# Fitting a nanobody to an MliC family protein

Let us begin with a tyrosine. It lies on a strand of our target, an MliC family protein from Paracoccaceae, with leucines and aspartates nearby.

The target sequence: MKRVAALMASGALASGAWAQEPATVPLDYQCENGARFALALDRQDDLIYGAILGRPVLLEHVISGSGARYAERDAADRGGRYELWMKGDEAMLNWTTGEDSLTLLSGCRIVE

The starting nanobody: EVQLVESGGGLVQAGGSLRLSCVASGITISNRFVAWYRQPPGNERDWVATIKDGDPSYADSVKGRFTVSRDNAKNTLYLQMNSLEPEDTATYYCWDFDAPIWGQGTLVTVSS

Here is the predicted structure of the unmutated complex.
Amino acid sequence: MKRVAALMASGALASGAWAQEPATVPLDYQCENGARFALALDRQDDLIYGAILGRPVLLEHVISGSGARYAERDAADRGGRYELWMKGDEAMLNWTTGEDSLTLLSGCRIVE
Amino acid sequence: EVQLVESGGGLVQAGGSLRLSCVASGITISNRFVAWYRQPPGNERDWVATIKDGDPSYADSVKGRFTVSRDNAKNTLYLQMNSLEPEDTATYYCWDFDAPIWGQGTLVTVSS
């Protein structure tokens, strides 16, 4: 009987053990205008958090036809909310007030 | 009243270590969504590390050098900082996403 541990642990195939996807994925962006911000995607709860422009953010997944969209909970005391639109390794940051949105940062790409 | 009080900052030489503490009162930190942020001199506040449901996450700039942990019996969040670099110089804050509140901050200065 061949050793199952040897197959699992034969050095080349240990990739499962250390290539395991962490529950949280770093999303460090740099945008066209040079702005940078560090975020984390929590895959289990489908949340993004970190800081954008010096502010702590917590973004929840919003159903979207293309790519992924994450938005802050509605907070009337701020007059609007951040929305992060992601497709592949690109992102765009919007500030949304009701039905209107303003693009704040564009051409944002994952660094490292 | 909910309070977060950071401590443990100071002056340290590059390559050194510090452990920061954030003592919470008015909330029980064990099931909270809490994080460390830092503000380098003259710059915006950046995300450093989060602990959520026992799972830590880190900004890429500190991964492998910093460790976030929680001592529920002491109602305290920790940040163990190893292999410190001058660019780690900042005021470090803890943050509770649910409150939401900041602590007062603790200054870390890393000399070359």

All structures and effects came from computation rather than experiment. Numbering runs sequentially along each chain, without an antibody scheme.

That tyrosine, the target's Tyr49, began in contact with all three of the binder's CDR loops and its framework. Each mutant was built on the best design so far, the baseline. Mutations are always in the binder, and the partners they touch are in the target.

## 1. Thr50 to Trp, Trp95 to Ala

Thr50 in CDR2 rested on the target's Tyr49, and Trp95 in CDR3 on Pro56. Following these mutations, the binder was predicted to bind less tightly. It sat differently, with Trp50 against Asp45, Leu47 and Leu58, and Ala95 still on Pro56. The indole may have been too bulky.

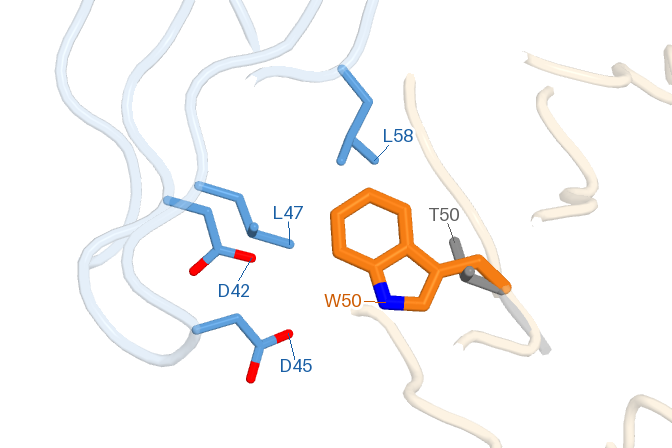
Thr50 to Trp near the target's Asp42, Asp45, Leu47 and Leu58, with the old binder laid onto the new pose (old side chain gray, new orange, target blue). Dashes in these pictures mark polar contacts in a single prediction; only those that persist from model to model count as bonds in the text.

## 2. Ser57 to Asp, Phe97 to Leu

Ser57 in CDR2 touched the target's Thr24 and hydrogen-bonded to Tyr49, while Phe97 in CDR3 lay against Tyr49 and Leu58. Engineered into the baseline, the pair greatly loosened predicted binding. No reliable pose emerged, leaving the cause uncertain.

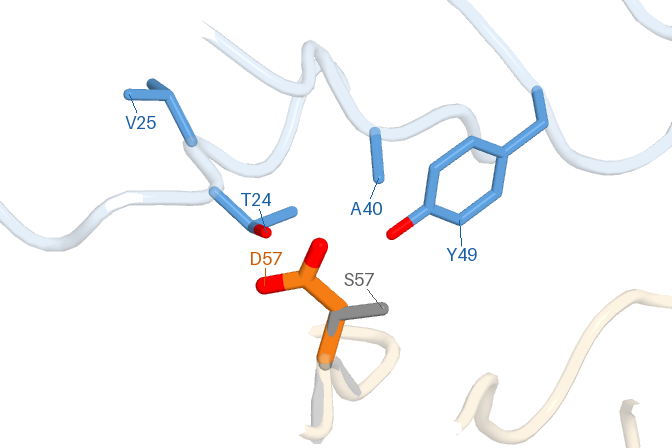
Ser57 to Asp, laid onto the earlier pose, near the target's Thr24, Ala40 and Tyr49.

## 3. Pro100 to Arg

Consider Pro100 in CDR3, which had no lasting target contact. With arginine there, predicted affinity rose, and this became the baseline. Arg100 found no steady partner either, so the contacts did not explain the gain.

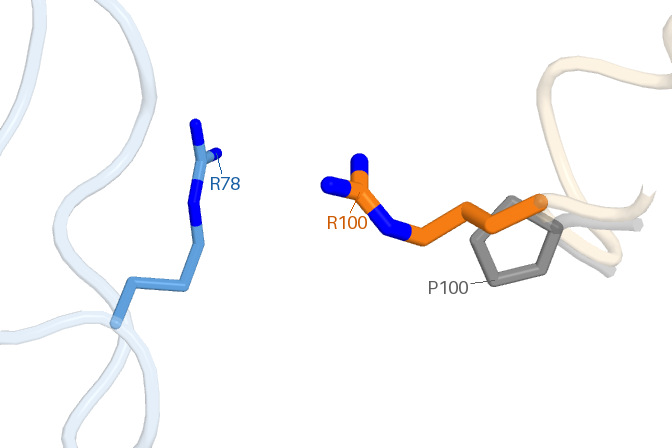
Pro100 to Arg beside the target's Arg78.

## 4. Ala59 to Gly, Arg100 to Ala

Neither Ala59 in CDR2 nor Arg100 steadily touched the target. These mutations hurt computed binding. Their replacements also lacked partners, but the binder's Phe97 left Tyr49, suggesting an indirect effect.

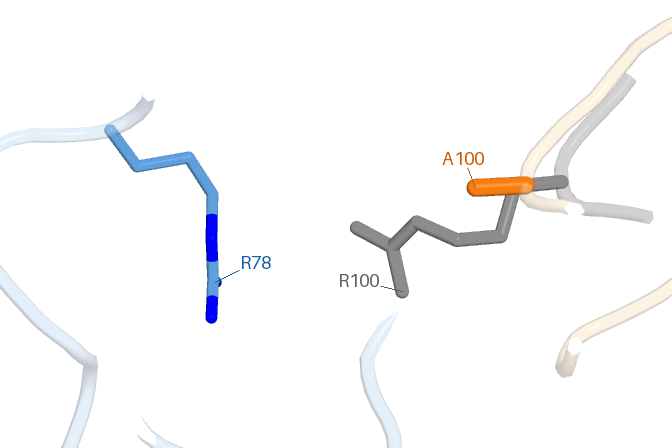
Arg100 to Ala beside the target's Arg78.

## 5. Arg32 to His, Phe33 to Ile

In CDR1, Arg32 had no regular partner, and Phe33 leaned on the target's Tyr49 and Leu58. Introduced into the baseline, the pair produced a predicted gain in binding and was kept.

His32 had no steady contact, and Ile33 retained only Leu58. Elsewhere, the binder's Phe97 reached Pro56 and its Ser57 hydrogen-bonded to Asp42, although its Lys52 lost a salt bridge to that aspartate. A smaller residue 33 perhaps let the loops resettle, but neither mutation was tested alone.

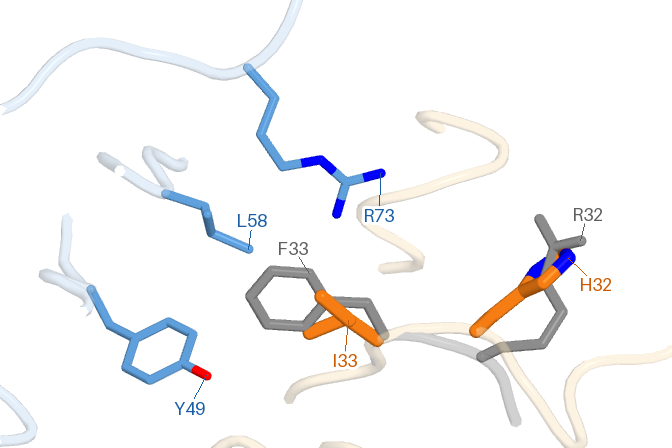
Arg32 to His and Phe33 to Ile near the target's Tyr49, Leu58 and Arg73, with the old binder laid onto the new pose.

## 6. Asp98 to Asn, Arg100 to Pro

Asp98 in CDR3 formed a salt bridge with the target's Arg73, and Arg100 now lay near the similarly charged Arg78. After these mutations, the binder was expected to bind far less tightly. Neutral Asn98 lost the bridge, and Pro100 only grazed Arg78. Both changes plausibly contributed.

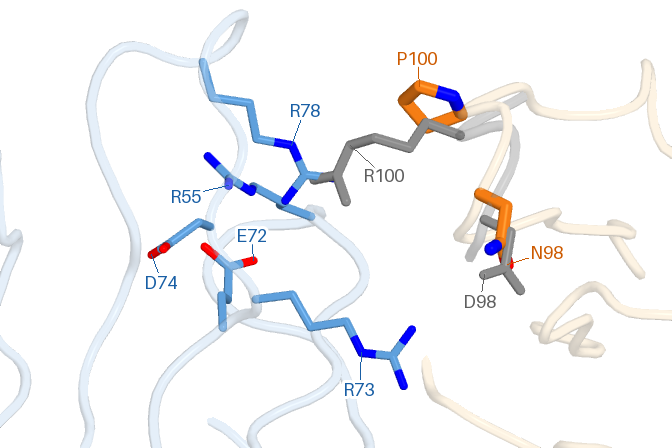
Asp98 to Asn and Arg100 to Pro near the target's Arg73, Asp74 and Arg78.

## 7. Lys52 to Tyr, Phe97 to Trp

Lys52 in CDR2 touched the target's Leu47, while Phe97 spanned Tyr49, Pro56, Val57 and Leu58. Together, the mutations sharply loosened modelled binding. Tyr52 met Asp45 and Leu47 without a positive charge to offer. Trp97 lost Tyr49, perhaps because its larger ring fitted poorly.

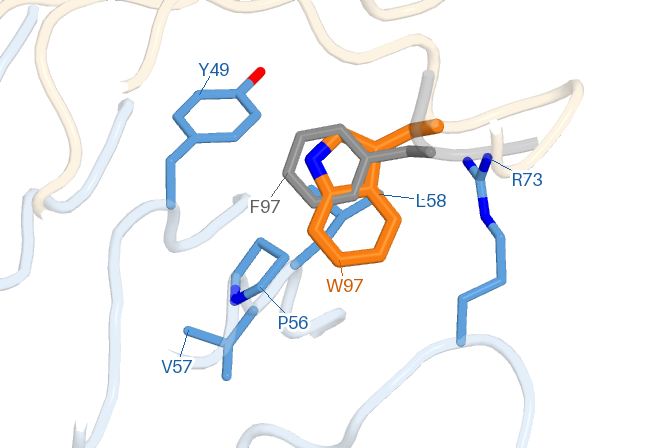
Phe97 to Trp among the target's Tyr49, Pro56, Val57 and Leu58.

## 8. Thr50 to Gln, Asp98 to Trp

Take Thr50, on the target's Tyr49, and Asp98, paired with Arg73. Replacing both lowered predicted affinity steeply. The mutant had no dependable pose, though tryptophan could not have kept the salt bridge.

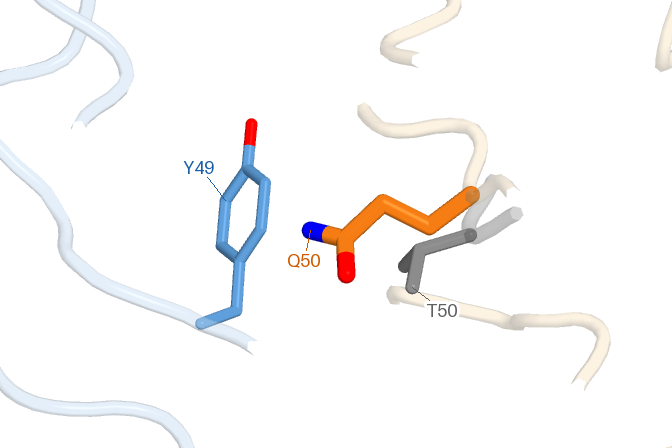
Thr50 to Gln beside the target's Tyr49.

## 9. Lys52 to Tyr, Phe97 to Leu

Again, Lys52 lay on the target's Leu47 and Phe97 on the patch from Tyr49 to Leu58. This combination badly hurt computed binding, and no convincing pose appeared. Leucine may have covered too little of the patch, but the recurring Tyr52 was equally suspect.

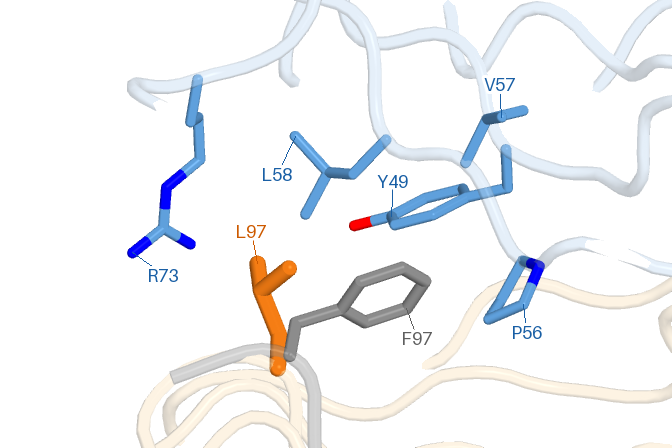
Phe97 to Leu, laid onto the earlier pose, among the target's Tyr49, Pro56, Val57 and Leu58.

## 10. Ile33 to Gln, Thr50 to His

Ile33 touched the target's Leu58, and Thr50 its Tyr49. The mutations produced a large predicted loss in binding. Both contacts survived, but the binder's Ser57 traded Asp42 for a hydrogen bond to Tyr49, and its Phe97 left that tyrosine. Lys52 gained a bridge to the target's Asp45. Larger, polar side chains probably suited this hydrophobic surface poorly.

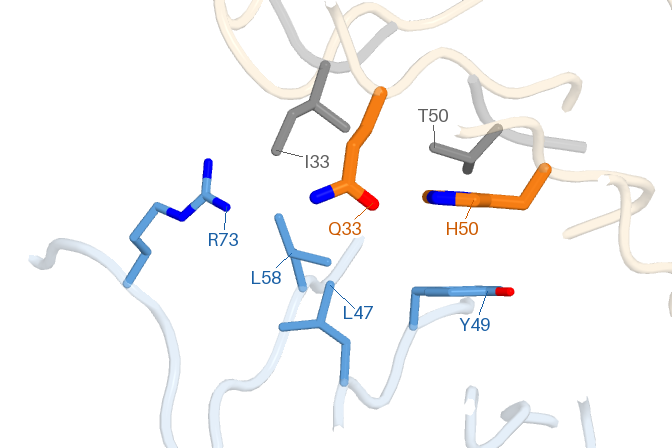
Ile33 to Gln and Thr50 to His near the target's Leu47, Tyr49 and Leu58.

## 11. Phe97 to Tyr, Arg100 to Lys

Phe97 covered its hydrophobic patch, and Arg100 neighboured the target's Arg78. Following these mutations, the binder was predicted to bind about as tightly, and the baseline stood. Tyr97 kept Tyr49, Val57 and Leu58 but lost Pro56, while Lys100 bridged to Asp74. Preserving the ring and the charge seemed sufficient, though opposing effects could have cancelled.

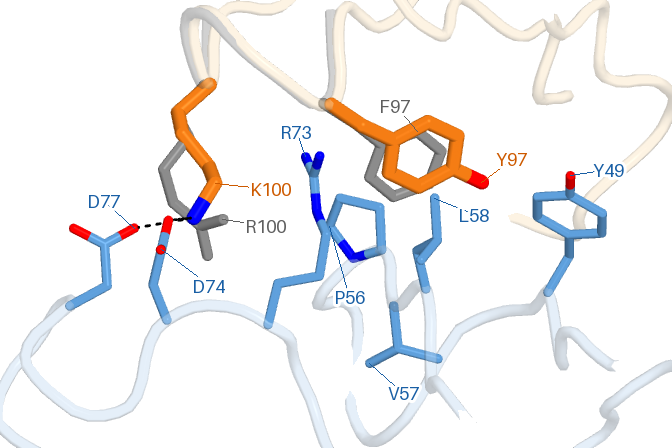
Phe97 to Tyr and Arg100 to Lys near the target's Tyr49, Leu58 and Asp74.

## 12. Lys52 to Arg, Tyr58 to Leu

Lys52 rested on the target's Leu47, and the binder's Tyr58 in CDR2 just brushed Thr24. Engineered into the baseline, these mutations tightened predicted binding and were carried forward.

Arg52 kept Leu47 and added a salt bridge with Asp45, plausibly through its longer reach. The binder's new Leu58 made a backbone hydrogen bond to Thr24. Either change could have supplied the gain.

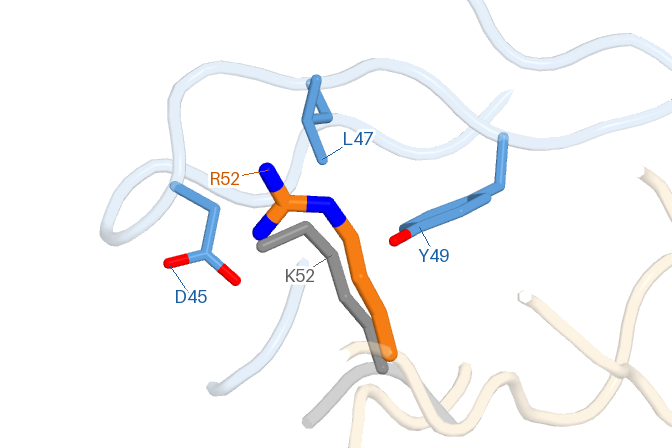
Lys52 to Arg near the target's Asp45, Leu47 and Tyr49.

## 13. Ser57 to Asp, Asp98 to Leu

Consider Ser57, hydrogen-bonded to the target's Asp42 and touching Tyr49, and Asp98, bridged to Arg73. With both replaced, expected affinity fell a long way. Asp57 touched Thr24 and Tyr49 but put its negative charge against Asp42, and Leu98 had no steady partner. Repulsion probably compounded the lost bridge.

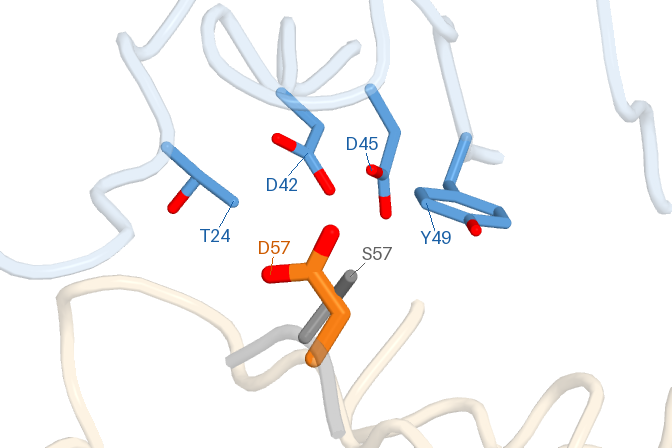
Ser57 to Asp near the target's Thr24, Asp42, Asp45 and Tyr49.

## 14. Thr50 to Phe, Arg52 to Val

Thr50 sat on the target's Tyr49, while Arg52 engaged Asp45 and Leu47. These mutations greatly hurt modelled binding. Phe50 spread across Leu47, Tyr49 and Leu58, and Val52 kept only Leu47. The binder shifted, and its framework Tyr37 lost a hydrogen bond to the backbone of Gly50. Extra bulk and lost charge were both likely costs.

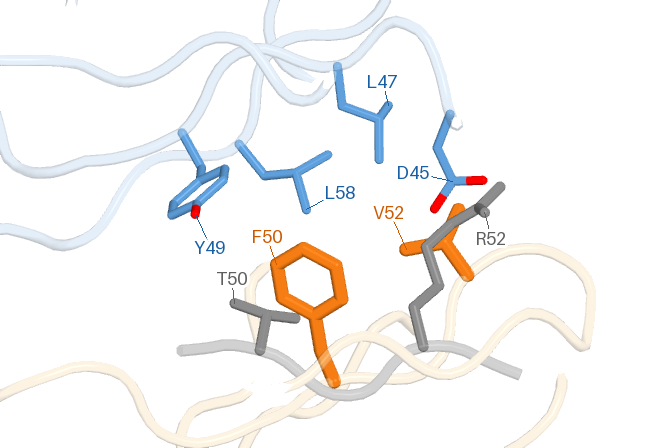
Thr50 to Phe and Arg52 to Val near the target's Asp45, Leu47, Tyr49 and Leu58.

## 15. Arg52 to Tyr, Arg100 to Asp

Arg52 bridged to the target's Asp45, and Arg100 by now bridged to Asp77 while lying against Arg78. The pair produced a large loss in predicted binding. Tyr52 merely touched Asp45 and Leu47, and Asp100 had no lasting contact. The pose shifted, and the binder's Leu58 lost its bond to Thr24. Both aspartates apparently preferred positive partners.

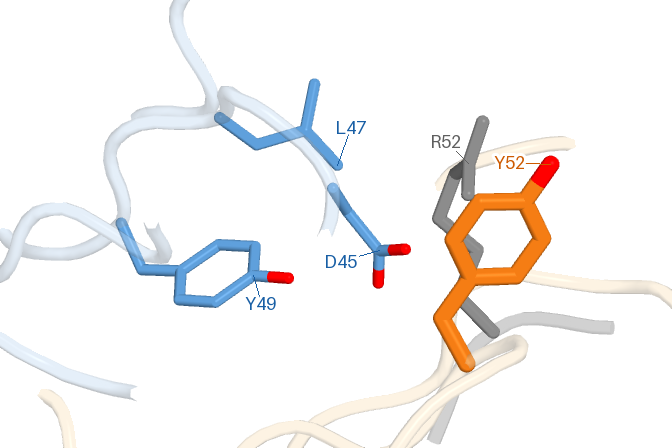
Arg52 to Tyr near the target's Asp45, Leu47 and Tyr49.

## 16. Ser57 to Glu

Ser57 hydrogen-bonded to the target's Asp42 and touched Tyr49. With glutamate there, the binder was predicted to bind far less tightly. Glu57 pressed on Asp42 and approached Asp45, and the binder's Asp60 left Pro26. This lone mutation pointed to charge repulsion, consistent with the earlier aspartate mutants.

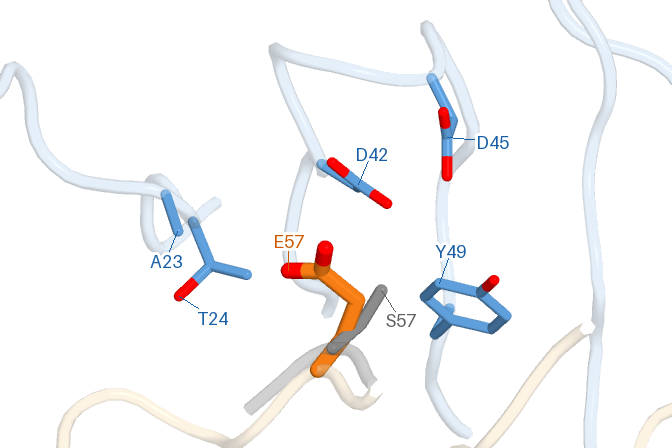
Ser57 to Glu near the target's Asp42, Asp45 and Tyr49.

## 17. Arg52 to Gly, Leu58 to Gly

Arg52 held the target's Asp45 and Leu47, and the binder's Leu58 bonded through its backbone to Thr24. The glycines loosened computed binding. Gly58 kept the backbone bond, whereas Gly52 lost both partners. That suggested arginine's removal mattered, although added flexibility might also have hurt.

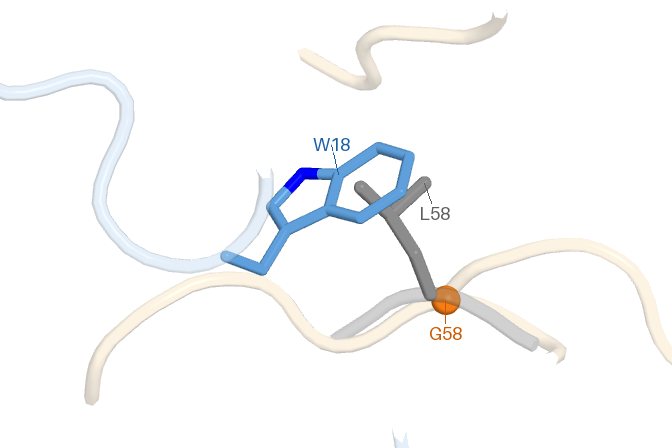
The binder's Leu58 to Gly, shown with the target's Trp18.

## 18. Asp55 to Ser

Take Asp55 in CDR2, close to the target's equally negative Asp45. With serine there, predicted affinity was essentially unchanged, and the baseline stayed. Ser55 only skimmed Asp45, so any repulsion had probably been cheap.

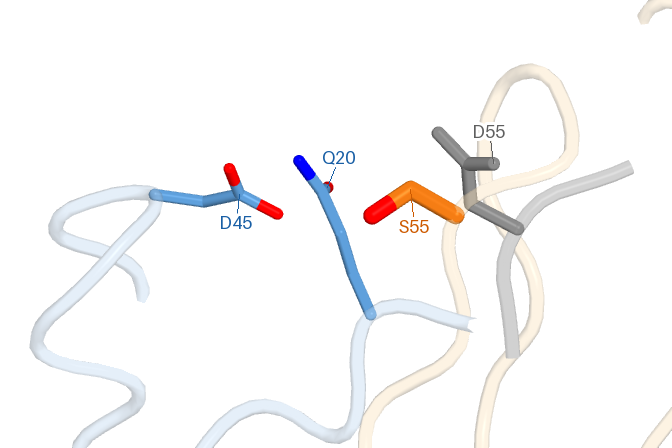
Asp55 to Ser near the target's Gln20 and Asp45.

## What the predictions favored

The best design was mutant 12, predicted to bind far better than the start. It carried Arg32 to His, Phe33 to Ile, Lys52 to Arg, Tyr58 to Leu and Pro100 to Arg.

Its sequence: EVQLVESGGGLVQAGGSLRLSCVASGITISNHIVAWYRQPPGNERDWVATIRDGDPSLADSVKGRFTVSRDNAKNTLYLQMNSLEPEDTATYYCWDFDARIWGQGTLVTVSS

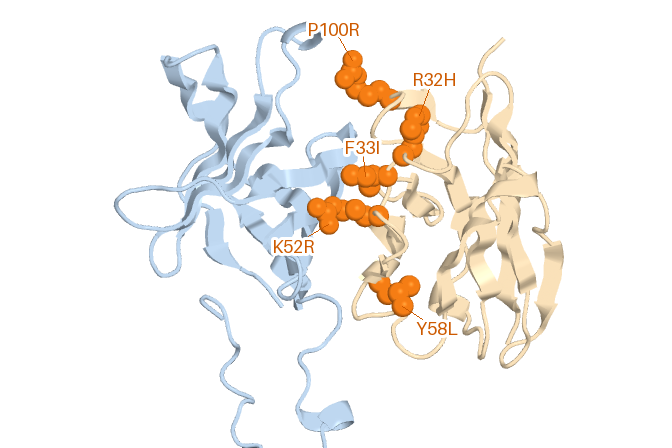
The final complex, with the target pale blue, the binder pale orange and the changed side chains as orange spheres.

Over the target's Tyr49, Pro56, Val57 and Leu58, the predictions favored phenylalanine or tyrosine at binder position 97, a compact hydrophobic residue at 33 and a small threonine at 50. The binder's Tyr37, Trp47, Trp95 and Trp102 completed the packing, though none was varied alone.

Around that core, they favored complementary polar groups on the binder: Arg52 facing the target's Asp45, Ser57 facing Asp42, Asp98 facing Arg73, and a positive residue at 100 near Asp74 or Asp77. Binder position 58 bonded to Thr24 through its backbone.

The clearest thing to avoid was an acidic side chain at binder position 57. Enlarging residue 50, putting leucine or tryptophan at 97, and removing the charge at 52 or 98 were also disfavored, although that evidence came entirely from paired mutations.